Target: an RNA-binding protein from Chloroflexota (the sequence may be one domain of it): MTFQLTLHLKREHFEQIERGEKEFDFRLKTPYWQKHLINKEYKTIRLLCGYPKRGEKSREMLVRYRGWLPKIILHPHFGKKPVHVFAIRVHDRIQ
Starting design, a 91-residue minibinder: GELSKELVERVKEKLFERIDGISPELLDELEDDIAKALFKDNPERAGIINVFMKFYGVSSAKELIDARGEYFLDFLKVYEEVIKEIKKELQ

Predicted starting complex, target first:
Amino acid sequence: MTFQLTLHLKREHFEQIERGEKEFDFRLKTPYWQKHLINKEYKTIRLLCGYPKRGEKSREMLVRYRGWLPKIILHPHFGKKPVHVFAIRVHDRIQ
Amino acid sequence: GELSKELVERVKEKLFERIDGISPELLDELEDDIAKALFKDNPERAGIINVFMKFYGVSSAKELIDARGEYFLDFLKVYEEVIKEIKKELQ
């Protein structure tokens, strides 16, 4: 059982979470994410702004893991058709 | 050892920076293929296609190309550029 989920984010999304402006981070409902989220328990999420170097604490943030919701979204990133995603809750900051 | 892991991470970092919408989890699944591309004389490309197929849940290369062909080809272009850059720095 792993108790920490690690997510690498683009800077814009990382900063939105930091400012409390973003409640969910979306991941495509792929076999990878089904394996890592369905019936899995975590305590925390370690959010990383890109790939920080050792010691870059300003590019790292911890949030409490509060699960996910299934959603269907339109996102330019994923084409013009609606896509199924896991909407992972990322709003409950620890620090 | 440590250098090889650092170089694989550097490739993933560059791919993440340069490819809009790339999944870092897909890049994690590509670590073995990246290492082969950096350190083997004759690396195989079939591994990359298989990782994409598994990650996105498609059962054939045709299905991958039909659904995500432009994205996959854009990835390969940037991937080859990044591998070439890192290998040049090693020489």
The structures here are computer models, and the effects on binding are estimates drawn from them; none has been tested in the laboratory.

Mutant 1

Q: With respect to the target, is the Ile19Glu/Glu25Ile/Tyr56Val/Arg68Phe mutant predicted to improve on the working design, here the starting design?

A: No, it is predicted to be a large step backward, so the starting design stays. Glu25, on the binder's helix 2, forms a salt bridge with the target's Arg27 and lies against its Tyr32 and Trp33. Ile19 holds the target's Lys10 through a backbone hydrogen bond, Tyr56 covers Thr30, and Arg68 only grazes Leu28. The mutant's placement is too uncertain to read new contacts. Isoleucine has no charge to offer Arg27, which may be part of the loss, but four changes came together and none can be singled out.

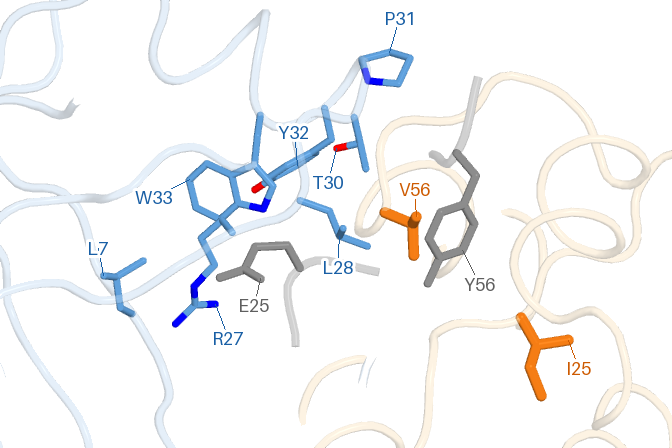
Close-up of Glu25Ile and Tyr56Val laid onto the earlier design's pose, with old side chains gray, new ones orange and target residues, including Arg27, Thr30, Tyr32 and Trp33, blue. Throughout, dashed lines are the polar contacts of just the one model drawn; the text goes by what most predictions agree on, which may be fewer bonds.

Mutant 2

Q: Predict the consequence of Arg68Leu, on helix 4 of the binder, for target engagement.

A: Probably weaker engagement, by a plain margin; the working design is unchanged. Arg68 has only a marginal contact with the target's Leu28, and the model gives no dependable position for the leucine that replaces it. So slight a contact does not explain the predicted loss, and the cause stays open.

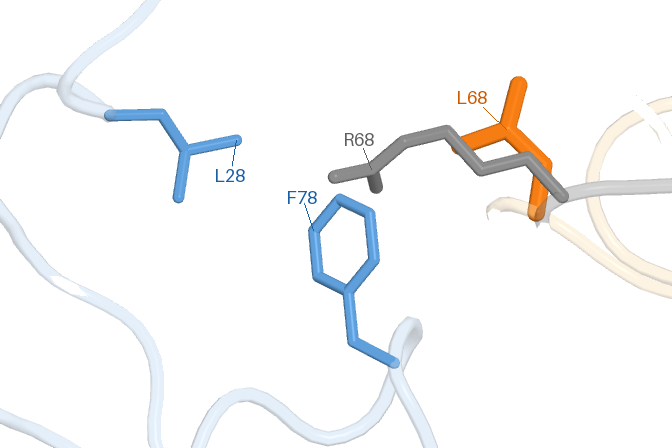
Close-up of Arg68Leu, with the target's Leu28 and Phe78.

Mutant 3

Q: Would the Phe16His mutant bind the target more weakly than the working design, or more strongly?

A: More weakly, most likely, and plainly so; phenylalanine stays. Phe16, on helix 1, sits among the target's His8, Leu9, Lys10, Gly50 and Tyr51, and its backbone hydrogen-bonds to Lys10. The mutant has no reliable pose, so its contacts cannot be listed. A likely reason is that histidine is more polar and less suited to a largely nonpolar contact.

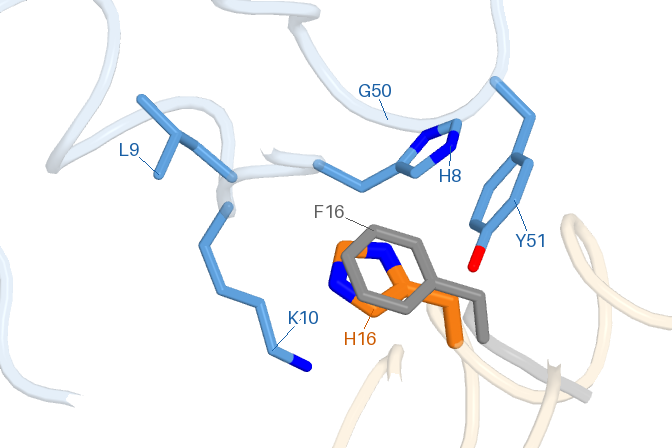
Close-up of Phe16His, with the target's His8, Leu9, Lys10, Gly50 and Tyr51.

Mutant 4

Q: Explain what Phe16Val/Leu27Glu/Tyr56Ile/Gly57Leu does to the binding of the binder.

A: It is predicted to impair binding severely, and the working design is kept. Phe16 fills the area around the target's Lys10 and Tyr51, while Tyr56 rests on Thr30. Leu27 and Gly57 make only marginal contacts, with Tyr51 and Pro31. The model cannot settle where the mutant sits. Valine is smaller than phenylalanine and not aromatic, so it probably covers less of the target, though the share owed to each change is unknown.

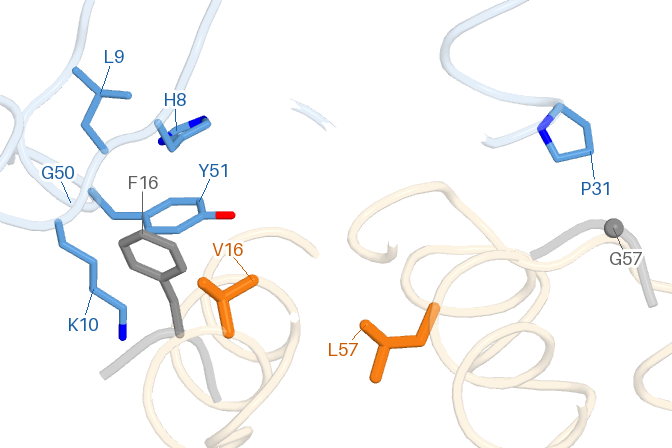
Close-up of Phe16Val and Gly57Leu laid onto the earlier design's pose, with target residues including Lys10, Pro31 and Tyr51.

Mutant 5

Q: Statement: Phe16Tyr/Phe55Tyr/Tyr56Phe/Arg68Gln would impair recognition of the target. True?

A: True; recognition is expected to be much impaired, and nothing is carried forward. In the working design Phe55, on helix 3, lies against the target's Tyr32, next to Tyr56 on Thr30. Three of the changes swap one aromatic ring for another, so the size of the loss is surprising. With no trustworthy pose for the mutant, the contacts cannot say which change matters.

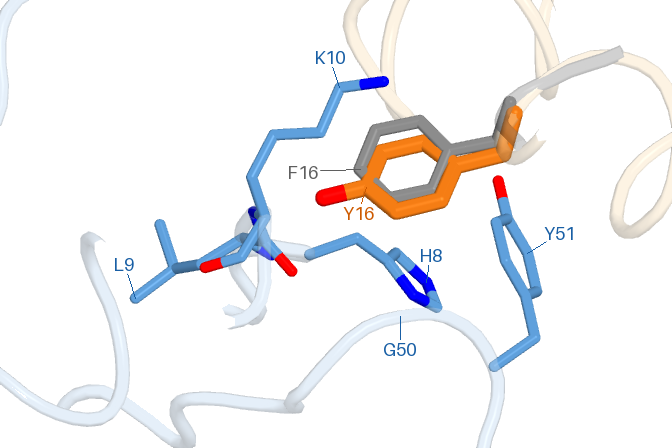
Close-up of Phe16Tyr laid onto the earlier design's pose, with target residues including Lys10 and Tyr51.

Mutant 6

Q: Can you tell me whether Ser23Glu, in the loop before helix 2, improves or worsens binding to the target?

A: It is predicted to improve it, plainly, and this mutant becomes the working design. Ser23 has no lasting contact with the target. Glu23 gains a hydrogen bond to the target's Trp33. The longer, acidic side chain can probably reach a partner that serine cannot, and as the only change it can take the credit.

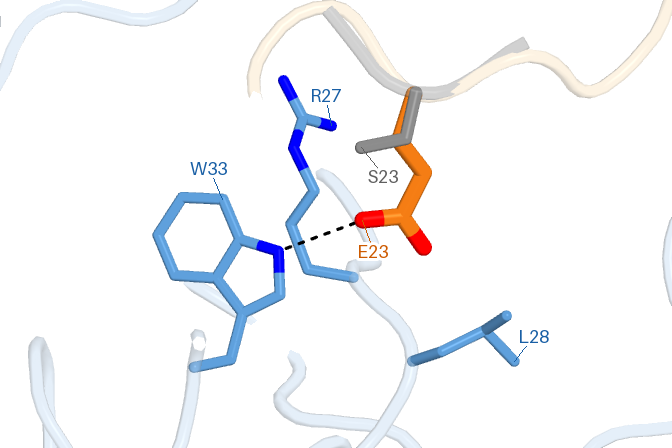
Close-up of Ser23Glu, with the target's Arg27, Leu28 and Trp33.

Mutant 7

Q: With respect to the target, is Leu7Ile/Asp20Glu predicted to be an improvement on the working design?

A: No, the two are predicted to be roughly equal, and the working design stays. Residue 7, on helix 1, has no steady contact with the target before or after. Residue 20, in the loop after that helix, lies against the target's His77 either way. Both changes are conservative: one nonpolar side chain for another, and one acid for another.

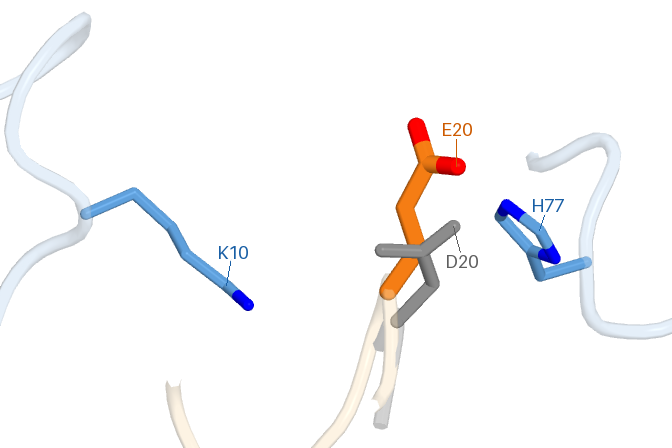
Close-up of Asp20Glu, with the target's Lys10 and His77.

Mutant 8

Q: Predict the consequence of Lys12Arg/Glu13Gln/Phe55Leu/Arg68Ser for target engagement.

A: Probably much weaker engagement, so all four are dropped. Lys12 and Glu13, on helix 1, both lie on the target's Tyr51, and Glu13 now also has a salt bridge with Lys53. Phe55 covers Tyr32. The mutant's pose is unclear. Glutamine cannot keep a salt bridge and leucine brings no aromatic ring, which may both contribute, but the changes are not separated.

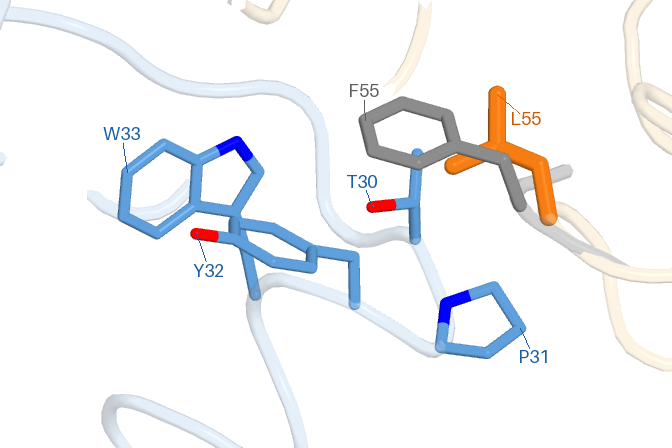
Close-up of Phe55Leu, with the target's Thr30, Pro31, Tyr32 and Trp33.

Mutant 9

Q: Would the Lys84Glu mutant bind the target more weakly than the working design, or more strongly?

A: Probably neither; the prediction is roughly equal, and lysine stays. Residue 84, on helix 5, does not touch the target with either side chain. Reversing its charge therefore costs little, it seems. Glu29 of the binder loses its contact with the target's Tyr32 in this model, without a clear effect on the prediction.

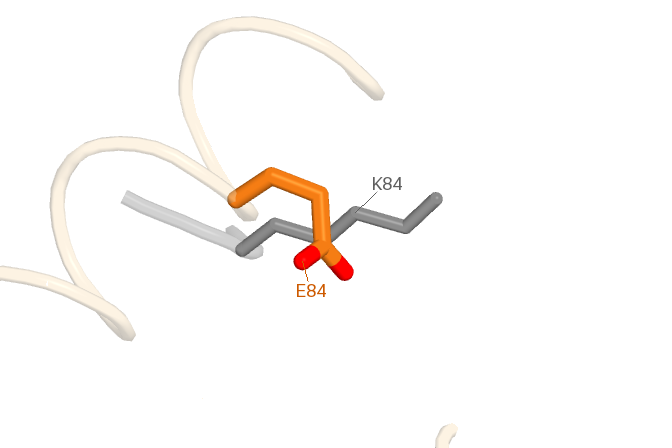
Close-up of Lys84Glu, where no target residue is close enough to be drawn.

Mutant 10

Q: Explain what Glu13Gln/Glu23Asp/Glu29Lys/Gly57Tyr does to the binding of the binder.

A: It is predicted to impair binding plainly, leaving the working design in place. Gln13 still lies on the target's Tyr51 and hydrogen-bonds to its backbone, but the salt bridge with Lys53 is gone. Asp23 keeps the hydrogen bond to Trp33. Lys29 loses Tyr32, and Tyr57 finds no steady contact. Elsewhere, Glu25 trades its salt bridge with Arg27 for a hydrogen bond to Tyr32. The lost charge pairs probably outweigh the gains, though no single change can be blamed.

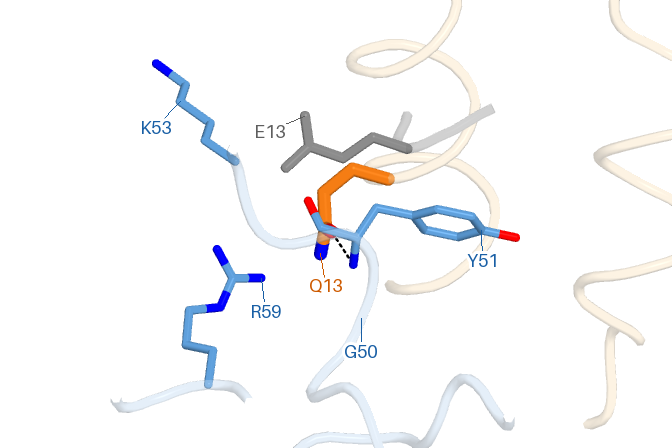
Close-up of Glu13Gln, with the target's Gly50, Tyr51, Lys53 and Arg59.

Mutant 11

Q: Statement: Glu25Met would impair recognition of the target. True?

A: True; recognition is predicted to be impaired, and by a large margin. Glutamate remains. It pairs with the target's Arg27 while lying against Tyr32 and Trp33. Methionine has a similar length but no charge, so the salt bridge must go, which is the likely reason. No dependable pose shows what methionine does instead. Here the change stands alone, so the loss belongs to this position.

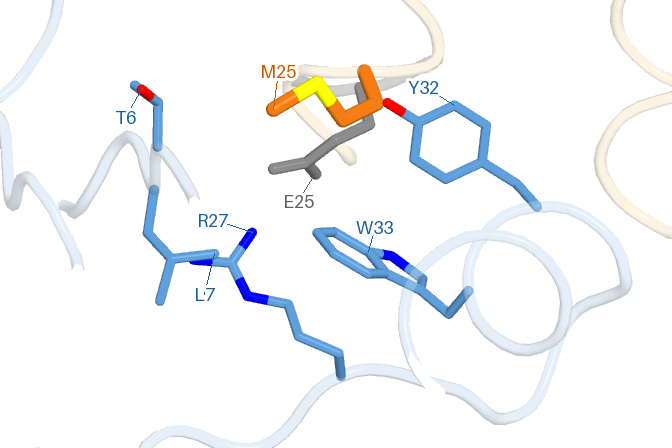
Close-up of Glu25Met, with the target's Thr6, Leu7, Arg27, Tyr32 and Trp33.

Mutant 12

Q: Can you tell me whether Glu9Val/Asp41Gly/Pro43Ile/Asp66Lys improves or worsens binding to the target?

A: It is predicted to improve it, plainly, and all four changes enter the working design. Glu9, on helix 1, only skims the target's Tyr51, whereas Val9 lies firmly on it; a nonpolar side chain probably suits that ring better. Residues 41, 43 and 66 have no steady contact before or after. Arg68, itself unchanged, now lies on Phe78. The gain belongs to the group, since no change was tried alone.

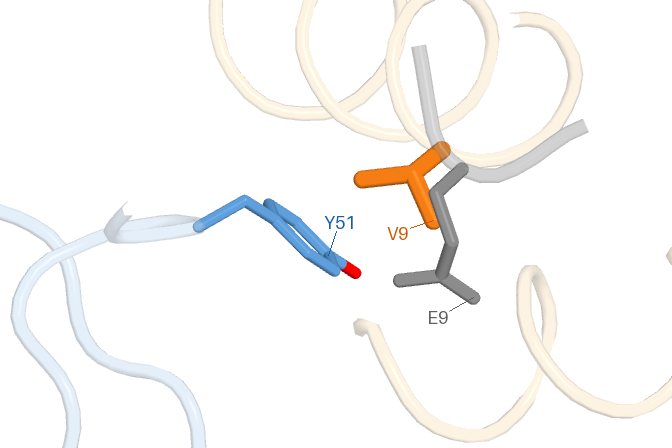
Close-up of Glu9Val, with the target's Tyr51.

Mutant 13

Q: With respect to the target, is the Gly21Ile/Arg68Leu mutant predicted to improve on the working design?

A: Yes, a plain improvement is predicted, and both changes are carried forward. Leu68 keeps the contact with the target's Phe78, perhaps because a nonpolar side chain suits that ring. Ile21, in the loop after helix 1, makes only a marginal contact with Lys10, in place of glycine's with His77. Elsewhere, Glu13 gains a salt bridge with Arg59, Glu23 reaches Arg27, and the backbone of Pro24 hydrogen-bonds to Tyr51. Arg68Leu alone was predicted to weaken the starting design, so its value may depend on its surroundings or on Ile21.

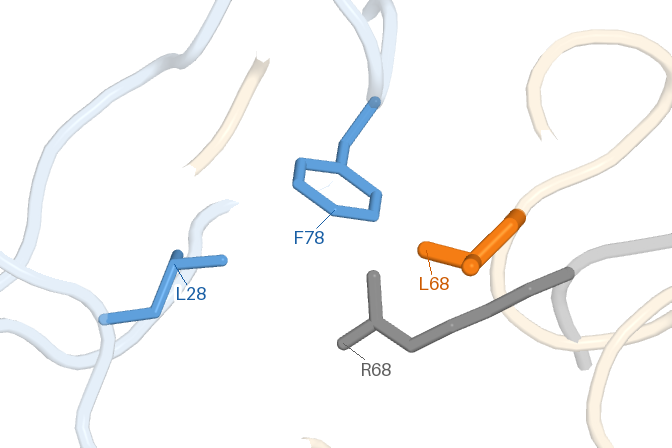
Close-up of Arg68Leu, with the target's Leu28 and Phe78.

Mutant 14

Q: Predict the consequence of Phe16Tyr, tried alone, for target engagement.

A: Probably weaker engagement, plainly so, and Phe16 is retained. Tyr16 still covers the target's Leu9, Lys10, Gly50 and Tyr51. It even adds hydrogen bonds with Lys10, one from its own backbone and one from its side chain to Lys10's backbone. The contacts therefore do not explain the loss; the added polar hydroxyl may carry a cost that they do not show.

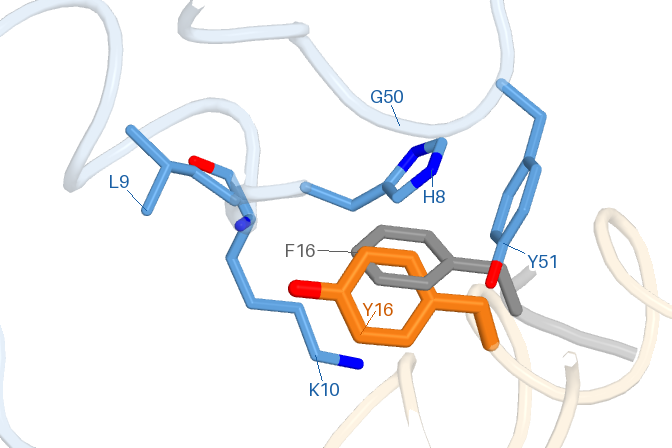
Close-up of Phe16Tyr, with the target's His8, Leu9, Lys10, Gly50 and Tyr51.

Mutant 15

Q: Would the Phe16His/Phe55Trp mutant bind the target more weakly than the working design, or more strongly?

A: More weakly, most likely, by a plain margin, so neither change is kept. His16 holds on to the target's Lys10 and Tyr51 but loses Leu9 and Gly50. Trp55 still lies on Tyr32, without the backbone hydrogen bond to Thr30 that residue 55 had. Glu29 also loses Tyr32. The smaller, more polar histidine probably covers less, though tryptophan's part is not isolated.

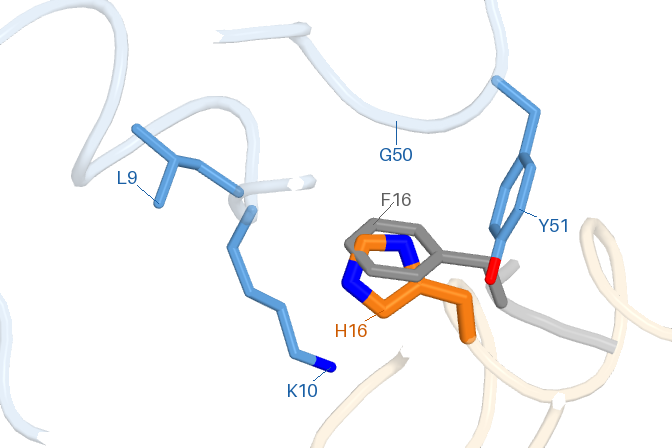
Close-up of Phe16His, with the target's Leu9, Lys10, Gly50 and Tyr51.

Mutant 16

Q: Explain what Glu13Asp/Phe16Ala/Glu25Ala/Leu27Ile does to the binding of the binder.

A: It is predicted to impair binding severely, and the working design stands. Asp13 keeps every contact of Glu13, and Ile27 still lies on the target's Tyr51. Ala16, however, touches only Tyr51, and Ala25 only Tyr32, with the salt bridge to Arg27 gone. Alanine is small and uncharged, so these two losses probably weigh most, although the four changes were made together.

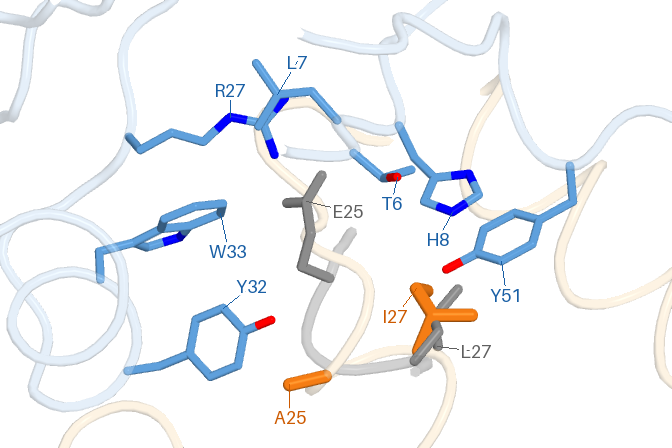
Close-up of Glu25Ala and Leu27Ile, with target residues including His8, Arg27, Tyr32, Trp33 and Tyr51.

The best design overall

The best design is the one that took up Gly21Ile/Arg68Leu, on top of Ser23Glu and Glu9Val/Asp41Gly/Pro43Ile/Asp66Lys. It is predicted to bind far more strongly than the starting design.

Final design: GELSKELVVRVKEKLFERIDIIEPELLDELEDDIAKALFKGNIERAGIINVFMKFYGVSSAKELIKALGEYFLDFLKVYEEVIKEIKKELQ

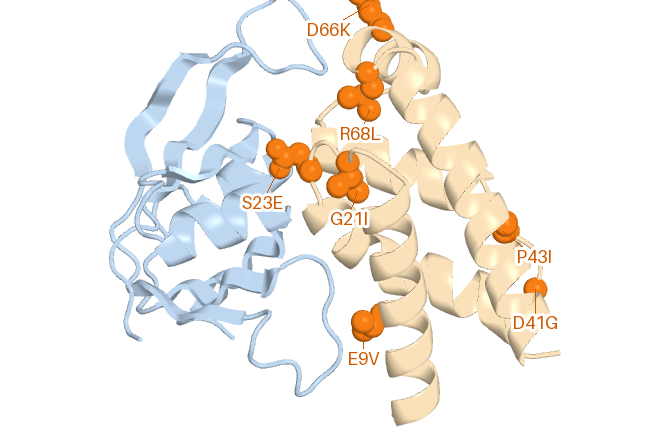
The whole final complex, with the target pale blue, the binder pale orange and the side chains that differ from the start shown as orange spheres.

What this target wants from a binder

Q: Which positions carry the interface, and what does each need?

A: The predictions favor phenylalanine at 16, against the target's Leu9, Lys10, Gly50 and Tyr51. Histidine and tyrosine each look weaker there when tried alone, and valine and alanine appear only in losing groups. They also favor glutamate at 25, paired with Arg27 beside Tyr32 and Trp33: methionine alone is predicted to cost a great deal, and isoleucine and alanine fall in losing groups.

At 23, an acid that can hydrogen-bond to Trp33 is favored over serine. Nonpolar side chains at 9, facing Tyr51, and at 68, facing Phe78, belong to winning groups, but leucine at 68 looked worse in the starting design. Phenylalanine at 55, on Tyr32, and glutamate at 13, near Tyr51 and Arg59, are sensible to keep, though their replacements were tested only alongside other changes.

What the predictions advise against is removing the charge at 25, or putting a smaller or more polar side chain at 16. An added hydrogen bond is no guarantee of a gain, as tyrosine at 16 shows. Position 84, away from the target, appears to tolerate even a reversed charge.